The starting design is a nanobody modelled against a fungal riboflavin kinase. Its CDR3 loop reaches across the target's strands and neighbouring loops, with CDR1 and CDR2 making contact alongside.

Target: MTERQLIVGPETVEKPYPVYLKGEITKGFGRGSRELGVPTANLPQDVADSAASVLETGVYYGWARACHTDKVYPMVMSYGWNPFYKNEKRSAEVHLINTFPEDFYGEELRVIVLSYIRPELNYTTLDALIKDIMFDIEVSKHSLEREDYLKYSKDDFFKD

Starting design: ELQLVESGGGLVQAGGSLTVSCAASGDTSRTLFMGWSRQAPGKERELVAEIEGDGRTFYADTVKGRFTISRDNAKNTLYLQMNSLKPEDTAMYYCAADTYHTFSTTEHWGQGTQVTVSG

Predicted complex (target, then binder):
């Protein structure tokens, strides 16, 4: 594997970005006894499917706001296949960085997707999976500090 | 979707041996680990053994040294070899697998196979 970089994506936001998504938050796919320490929320199925015209599968970064707060958070998003409908339906699973989303479900989430981080990868151990997820979070935090990316944290899309 | 079907359960005398199997079908490509859990009447389900994708294993203290978990990746089949069986090993044995979807895991269960140890 090549060494991963903390800054990913061009200096300025380029097409097809920004990509704007919104919808009611649903519970993520986790139904196991093992927690990854990265609580997530799913965008609705119809929203996930609609993004297929502009997004390839993979891990992305950007900004997100849940409607119960005025705060806009850096986020990472896994855009992939719904595990119950693989190769048929997409999924958009979002982690709002440094949040504890116990009360997010049922609320509207607004997401601005700004760049691709990496493709989905195959893992044989939980530790390897967690390591890449934690690095994705650092990529999002560092990459979003750049001026052209940071400005989207104040985008009118997040305003009521 | 990943499906798990257990087989090989039955009645065995104390001190005997039995192998239970779990056939996995469907999308097995994102499996992190597989394992066996058991539930005796009136008790909570307990983890018995696990095997990760890299072959590392874990065993509950109550079965360590007597049970061996293994996986045949070519056949997508998980095994539990149970030796020196005791009446307290009597339980429904469930195959489980944890699959991942980038930021989450999903736990899948089979229907179970009954192991009864008499004597």
């Amino acid at each position: 594997m090549t060494e991963r970089q903390l800054i990913v994506g061009p200096e300025t936001v380029e097409k097809p970005y920004p990509v704007y998504l919104k919808g009611e938050i649903t519970k993520g796919f986790g139904r196991g006894s093992r927690e990854l320490g990265v609580p997530t929320a799913n965008l609705p199925q119809d929203v996930a499917d609609s993004a297929a015209s502009v997004l390839e599968t993979g891990v992305y970064y950007g900004w997100a706001r849940a409607c119960h707060t005025d705060k806009v958070y850096p986020m990472v998003m896994s855009y992939g296949w719904n595990p119950f409908y693989k190769n048929e339906k997409r999924s958009a699973e979002v982690h709002l960085i440094n949040t504890f989303p116990e009360d997010f479900y049922g609320e509207e989430l607004r997401v601005i997707v700004l760049s691709y981080i990496r493709p989905e990868l195959n893992y044989t151990t939980l530790d390897a999976l967690i390591k890449d997820i934690m690095f994705d979070i650092e990529v999002s935090k560092h990459s979003l500090e750049r001026e052209d990316y940071l400005k989207y944290s104040k985008d009118d899309f997040f305003k009521d | 979707e990943l499906q798990l079907v257990e087989s090989g359960g039955g009645l065995v005398q104390a001190g005997g041996s039995l192998t239970v199997s779990c056939a996995a079908s469907g999308d097995t490509s994102r499996t992190l680990f597989m394992g066996w859990s058991r539930q005796a009447p009136g008790k909570e389900r307990e983890l018995v053994a696990e095997i990760e994708g890299d072959g590392r294993t874990f065993y509950a203290d109550t079965v360590k040294g007597r049970f061996t978990i293994s996986r045949d990746n070519a056949k997508n089949t998980l095994y539990l070899q149970m030796n020196s069986l005791k009446p307290e090993d009597t339980a429904m044995y469930y195959c489980a697998a944890d699959t991942y979807h980038t930021f989450s895991t999903t736990e899948h269960w089979g229907q179970g196979t009954q192991v009864t140890v008499s004597g």

Numbering runs sequentially along each chain, not by an antibody scheme. The binder's F103 sits among target residues T40, V59, V76, M77, S78 and I133. Binder residues L32, G53, D54 and Y100 meet the target's stretch from L121 to L129, while binder H101 and T105 to E107 follow the target loop from F29 to L36. All structures and outcomes here come from computation, not from experiment.

Is R30K/L32I/D54Q/F103I a good or a bad idea for binding? A bad one: predicted binding falls far below that of the start, which stays the best design so far. The variant cannot be placed reliably, so its contacts are unknown. Isoleucine may fill the space of the F103 ring poorly, but any of the four mutations could contribute.

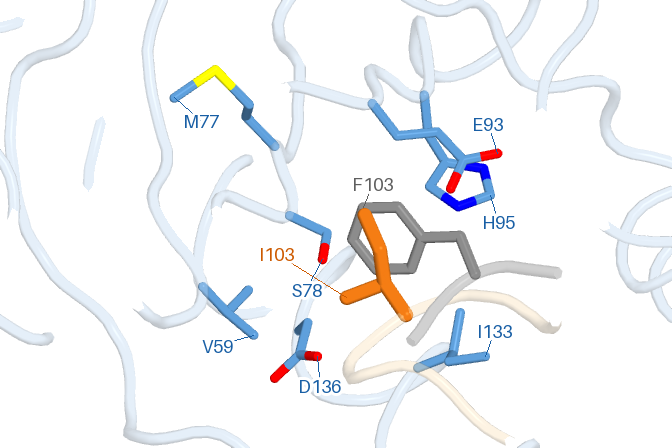
F103I, with the old side chain gray, the new one orange, and target residues including V59, M77 and I133 blue. In every panel, a dashed line is a polar contact in that particular model; the text follows the consensus of the predictions, so the two can differ.

True or false: L32D/Y100F/F103L/E107V changes binding very little. False; predicted binding deteriorates sharply, and no dependable binding arrangement emerges. The mutations put a charge where L32 lay against target Y123, T125 and L126, remove the Y100 hydroxyl and the F103 ring, and replace a glutamate that hydrogen-bonded to target S33. Their costs cannot be separated.

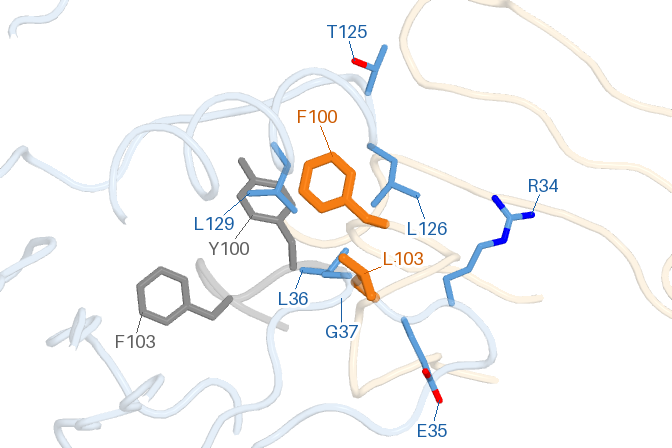
F103L and Y100F laid onto the earlier design's pose, with target R34, L36, L126 and L129.

Claim: T102G makes a better binder than the start. Agree or disagree? Agree; it is predicted to bind better and becomes the best design so far. Threonine touched and hydrogen-bonded to target S78, whereas glycine only grazes target S78, E93, L129 and I133. However, the backbone of binder F103 gains a hydrogen bond to target E93, and binder R30 gains a salt bridge with target E120. Removing the side chain may let the loop settle more favorably.

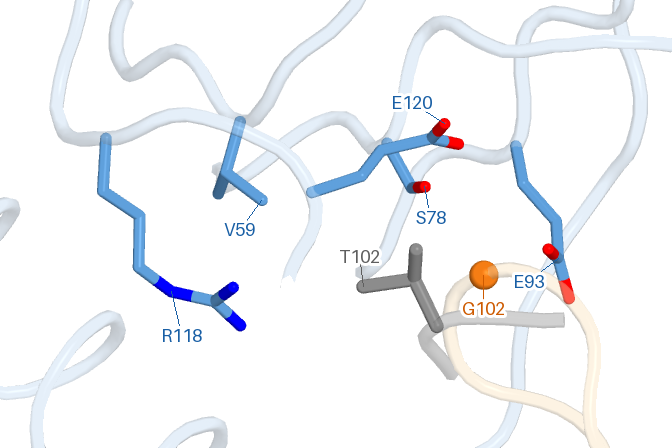
T102G, with target V59, S78, E93 and E120.

Where does F33D/H101Y/G102I/T106V stand relative to the best design so far? Far behind in predicted binding, with no trustworthy placement. Binder F33 rested against target R34, and binder H101 against target F29 and P83, while T106 made only light contact. A bulky isoleucine at 102 could crowd the loop, though this design does not isolate it.

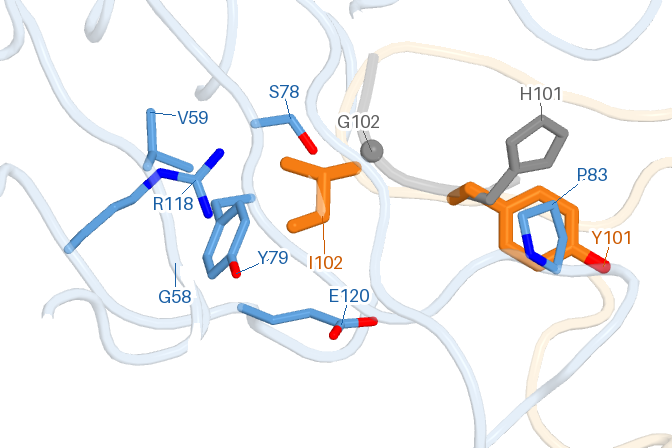
G102I and H101Y, with target V59, S78, Y79 and P83.

Might E107D be expected to bind more poorly? No; binding should be similar, and the mutation is not kept. With G102 in place, the glutamate only brushes target R31. The shorter aspartate lies against target G32 and S33, hydrogen-bonding to the serine's side chain and backbone. Binder S104 and T106 also gain contacts with target F29, but binder R30 loses its salt bridge, which may cancel the gains.

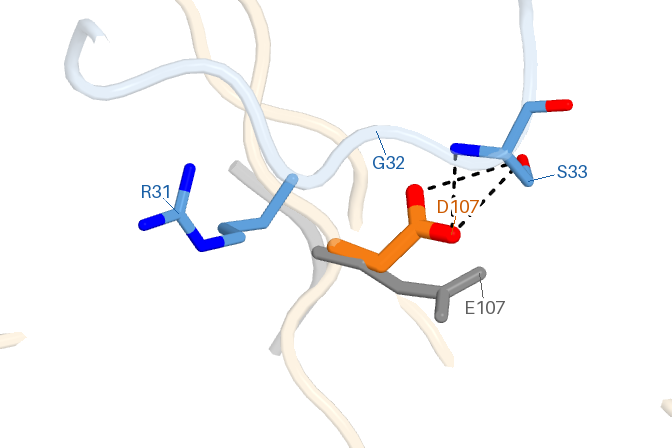
E107D, with target R31, G32 and S33.

How about F103K: good idea or bad? Bad; computed binding drops steeply, and the nanobody finds no convincing position. The phenylalanine sat in a largely nonpolar pocket that includes target V59, V76, M77 and I133. Lysine would lose the ring's broad contact and bury a charge, a likely reason why this mutation alone costs so much.

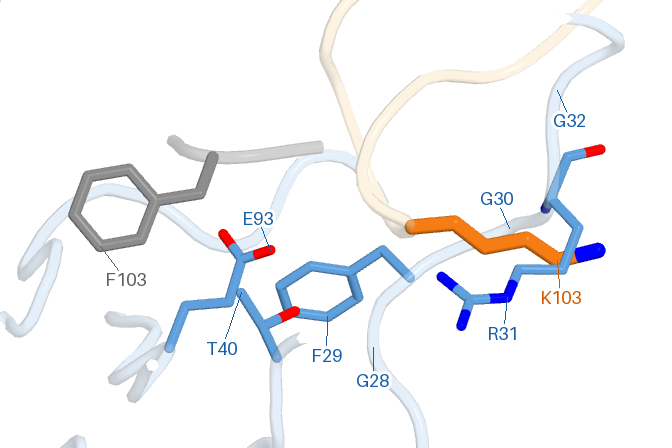
F103K laid onto the earlier design's pose, with target F29, R31, T40 and E93.

True or false: E107Q leaves binding nearly unchanged. True, by prediction, and it is not carried forward. Glutamine turns a faint contact with target R31 into a hydrogen bond. Meanwhile, binder R30 loses its salt bridge and binder F33 its contact with target R34, so gain and loss appear to balance.

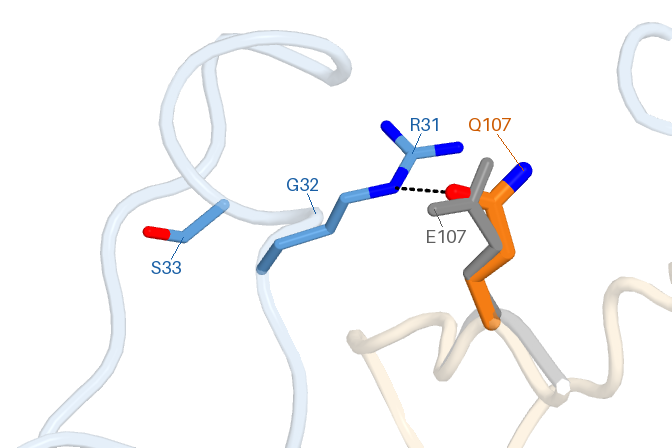
E107Q, with target R31, G32 and S33.

Claim: D54N/F103N/S104R/E107N beats the best design so far. Do you agree? You should disagree; modelled binding is far worse, and the new contacts cannot be established. A small polar asparagine replaces the pocket's aromatic ring, and a long arginine replaces the serine that hydrogen-bonded to target E93. Either could hurt, as could neutralizing the two acidic residues.

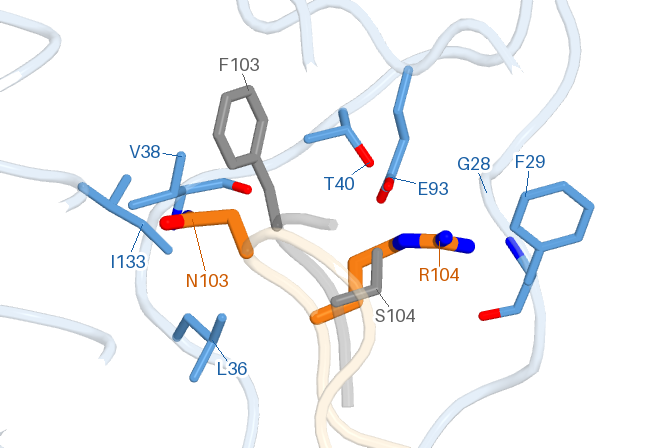
F103N and S104R laid onto the earlier design's pose, with target F29, T40, E93 and I133.

Where would you place R30M against the best design so far? Behind it in predicted binding. Arginine formed a salt bridge with target E120, whereas methionine merely skims target N122. Methionine is long and flexible too, so the missing positive charge is the likely explanation.

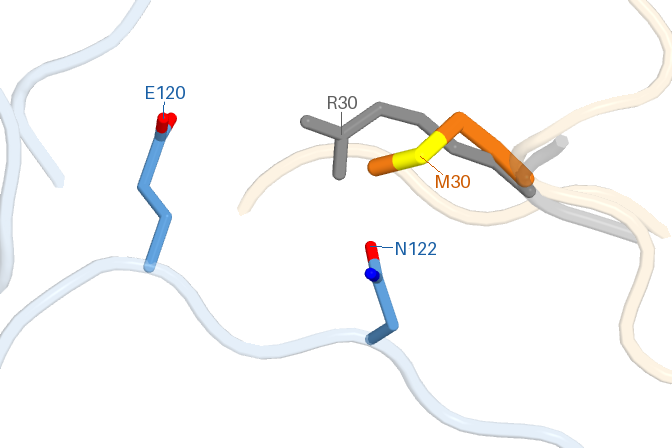
R30M, with target E120 and N122.

Should we expect G102P to weaken binding? Yes, much poorer binding is expected, and no reliable complex forms in the model. Glycine lay close to target S78, E93, L129 and I133 while hardly touching them. Proline adds bulk, restricts the backbone and removes its amide hydrogen, any of which might keep the neighbouring binder F103 from seating.

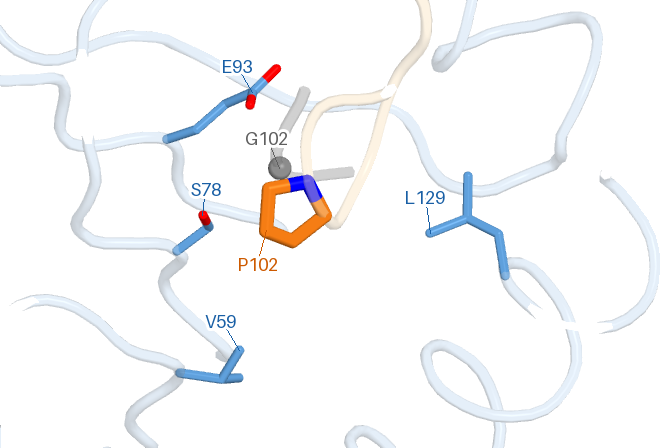
G102P, with target V59, S78, E93 and L129.

Now consider L32T/E50D/E52D/F103L: a good move or a bad one? Bad; predicted affinity falls a long way, and the placement is uncertain. Shortening E50 could break its salt bridge with target R34, threonine offers less nonpolar surface than L32, and leucine may underfill the pocket of F103. No single mutation can take the blame.

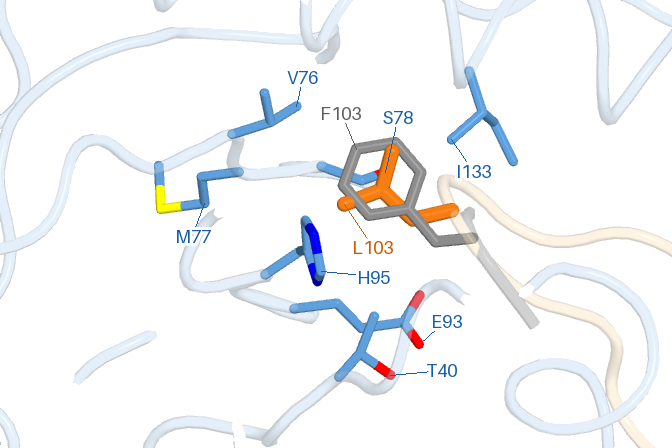
F103L, with target T40, V76, M77 and I133.

True or false: G53R makes little difference to binding. False; predicted binding worsens. Glycine made a backbone-to-backbone hydrogen bond with target T124. Arginine leans on that residue without the bond, and binder F33 loses contact with target R34. A large side chain here seems to hinder the close approach of the two backbones.

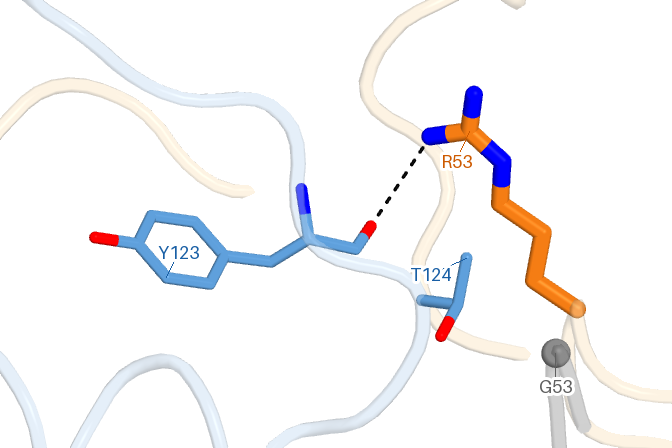
G53R, with target Y123 and T124.

Claim: S104K improves on the best design so far. Agree or disagree? Disagree; it is computed to bind worse. Serine hydrogen-bonded to target E93. Lysine forms a salt bridge with that residue and adds hydrogen bonds to target T40, N42 and the backbone of K27. These richer contacts do not explain the result.

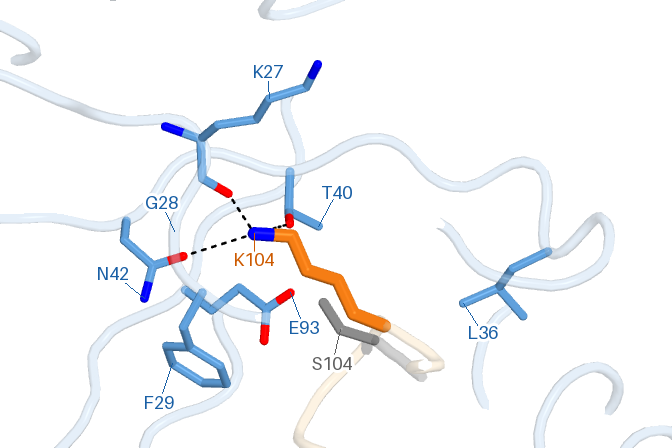
S104K, with target K27, T40, N42 and E93.

Can you tell where D98P stands beside the best design so far? It trails in predicted binding. Aspartate touched target S33 and R34 only lightly, and proline makes no lasting contact. So little contact is lost that the cost may instead come from proline altering the base of CDR3.

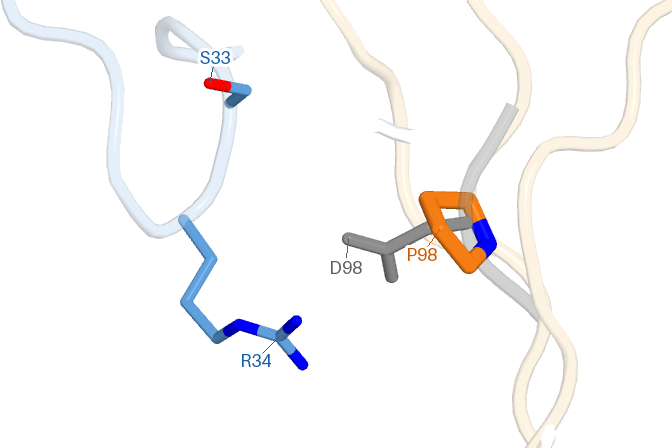
D98P, with target S33 and R34.

Might F33I/R56K/F58N/E107D bind the target more poorly? No; it is expected to bind better, and all four mutations join T102G in the best design so far. I33 keeps the contact with target R34, K56 gives up faint contacts with target T125 and D127, and position 58 stays out of contact. D107 touches target G32 and hydrogen-bonds to S33, while binder L32 gains contact with target T124. Since E107D alone was about neutral, the benefit presumably needs at least one of the other mutations.

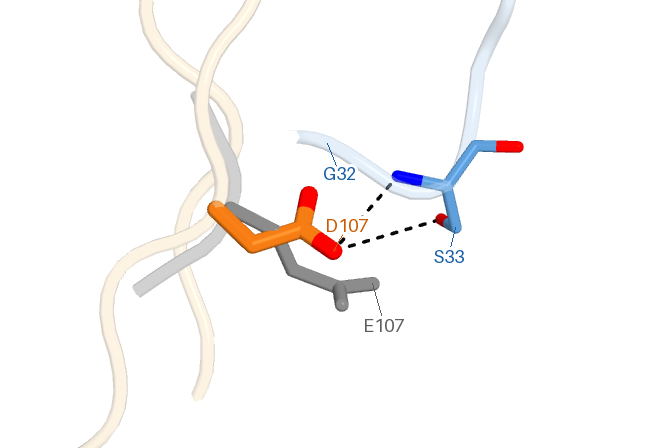
E107D, with target G32 and S33.

And D98L, good idea or bad? Good; predicted affinity rises, and the mutation is carried forward. In the design it modifies, D98 has a salt bridge with target R34. Leucine trades this for close contact with both R34 and L126 of the target, and binder D107 settles against target S33. Binder E50 already pairs with that arginine's charge, so a nonpolar side chain may be more useful here, provided it reaches the target, as proline did not.

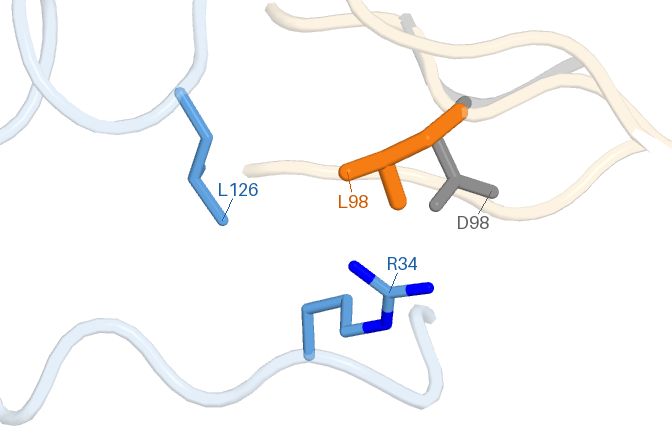
D98L, with target R34 and L126.

True or false: Y100S/H101I/F103Y/T106R binds much like the best design so far. False; predicted binding is far worse. S100 loses the tyrosine's hydrogen bonds to the backbone of target L121 and Y123. I101 still touches target F29 and P83 but lacks histidine's bonds to target W81 and S91. Y103 gains a hydrogen bond to target D136 while losing V59 and M77, and R106 makes only glancing contacts. Binder E50 and L98 also lose target R34. The damage is widespread and cannot be assigned to one mutation.

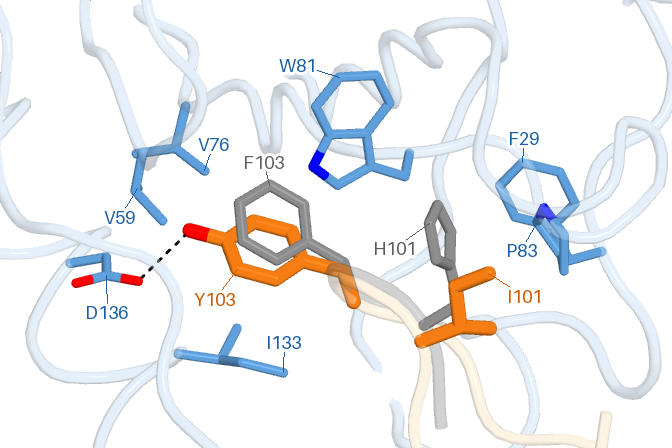
F103Y and H101I, with target F29, V59, W81, P83 and D136.

The best design overall carries F33I/R56K/F58N/D98L/T102G/E107D and is predicted to bind far better than the start, with a confidently modelled interface.

Final design: ELQLVESGGGLVQAGGSLTVSCAASGDTSRTLIMGWSRQAPGKERELVAEIEGDGKTNYADTVKGRFTISRDNAKNTLYLQMNSLKPEDTAMYYCAALTYHGFSTTDHWGQGTQVTVSG

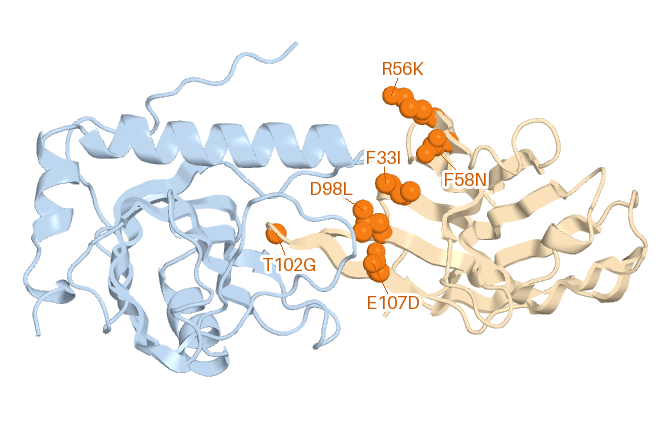
The final complex, with the target pale blue, the binder pale orange and side chains that differ from the start as orange spheres.

What does this target want from a binder? The predictions favor phenylalanine at 103, in the pocket lined by target V59, V76, M77 and I133, with a flexible glycine beside it at 102. Binder Y100 and H101 combine ring contacts with hydrogen bonds, though neither was changed alone. Serine is favored over lysine at 104, near target E93, and binder T105 and D107 hydrogen-bond to the target loop around S33, although glutamate and glutamine do about as well as aspartate at 107 when compared singly.

Around this core, the predictions favor leucine at 98 against target R34 and L126, arginine at 30 within reach of target E120, and glycine at 53 for backbone pairing with target T124. The best design also retains binder L32 against target Y123 to L126, and binder E50 paired with target R34. The predictions argue against lysine at 103, proline at 98 or 102, and a bulky arginine at 53, and every design that replaces F103 is expected to bind far worse.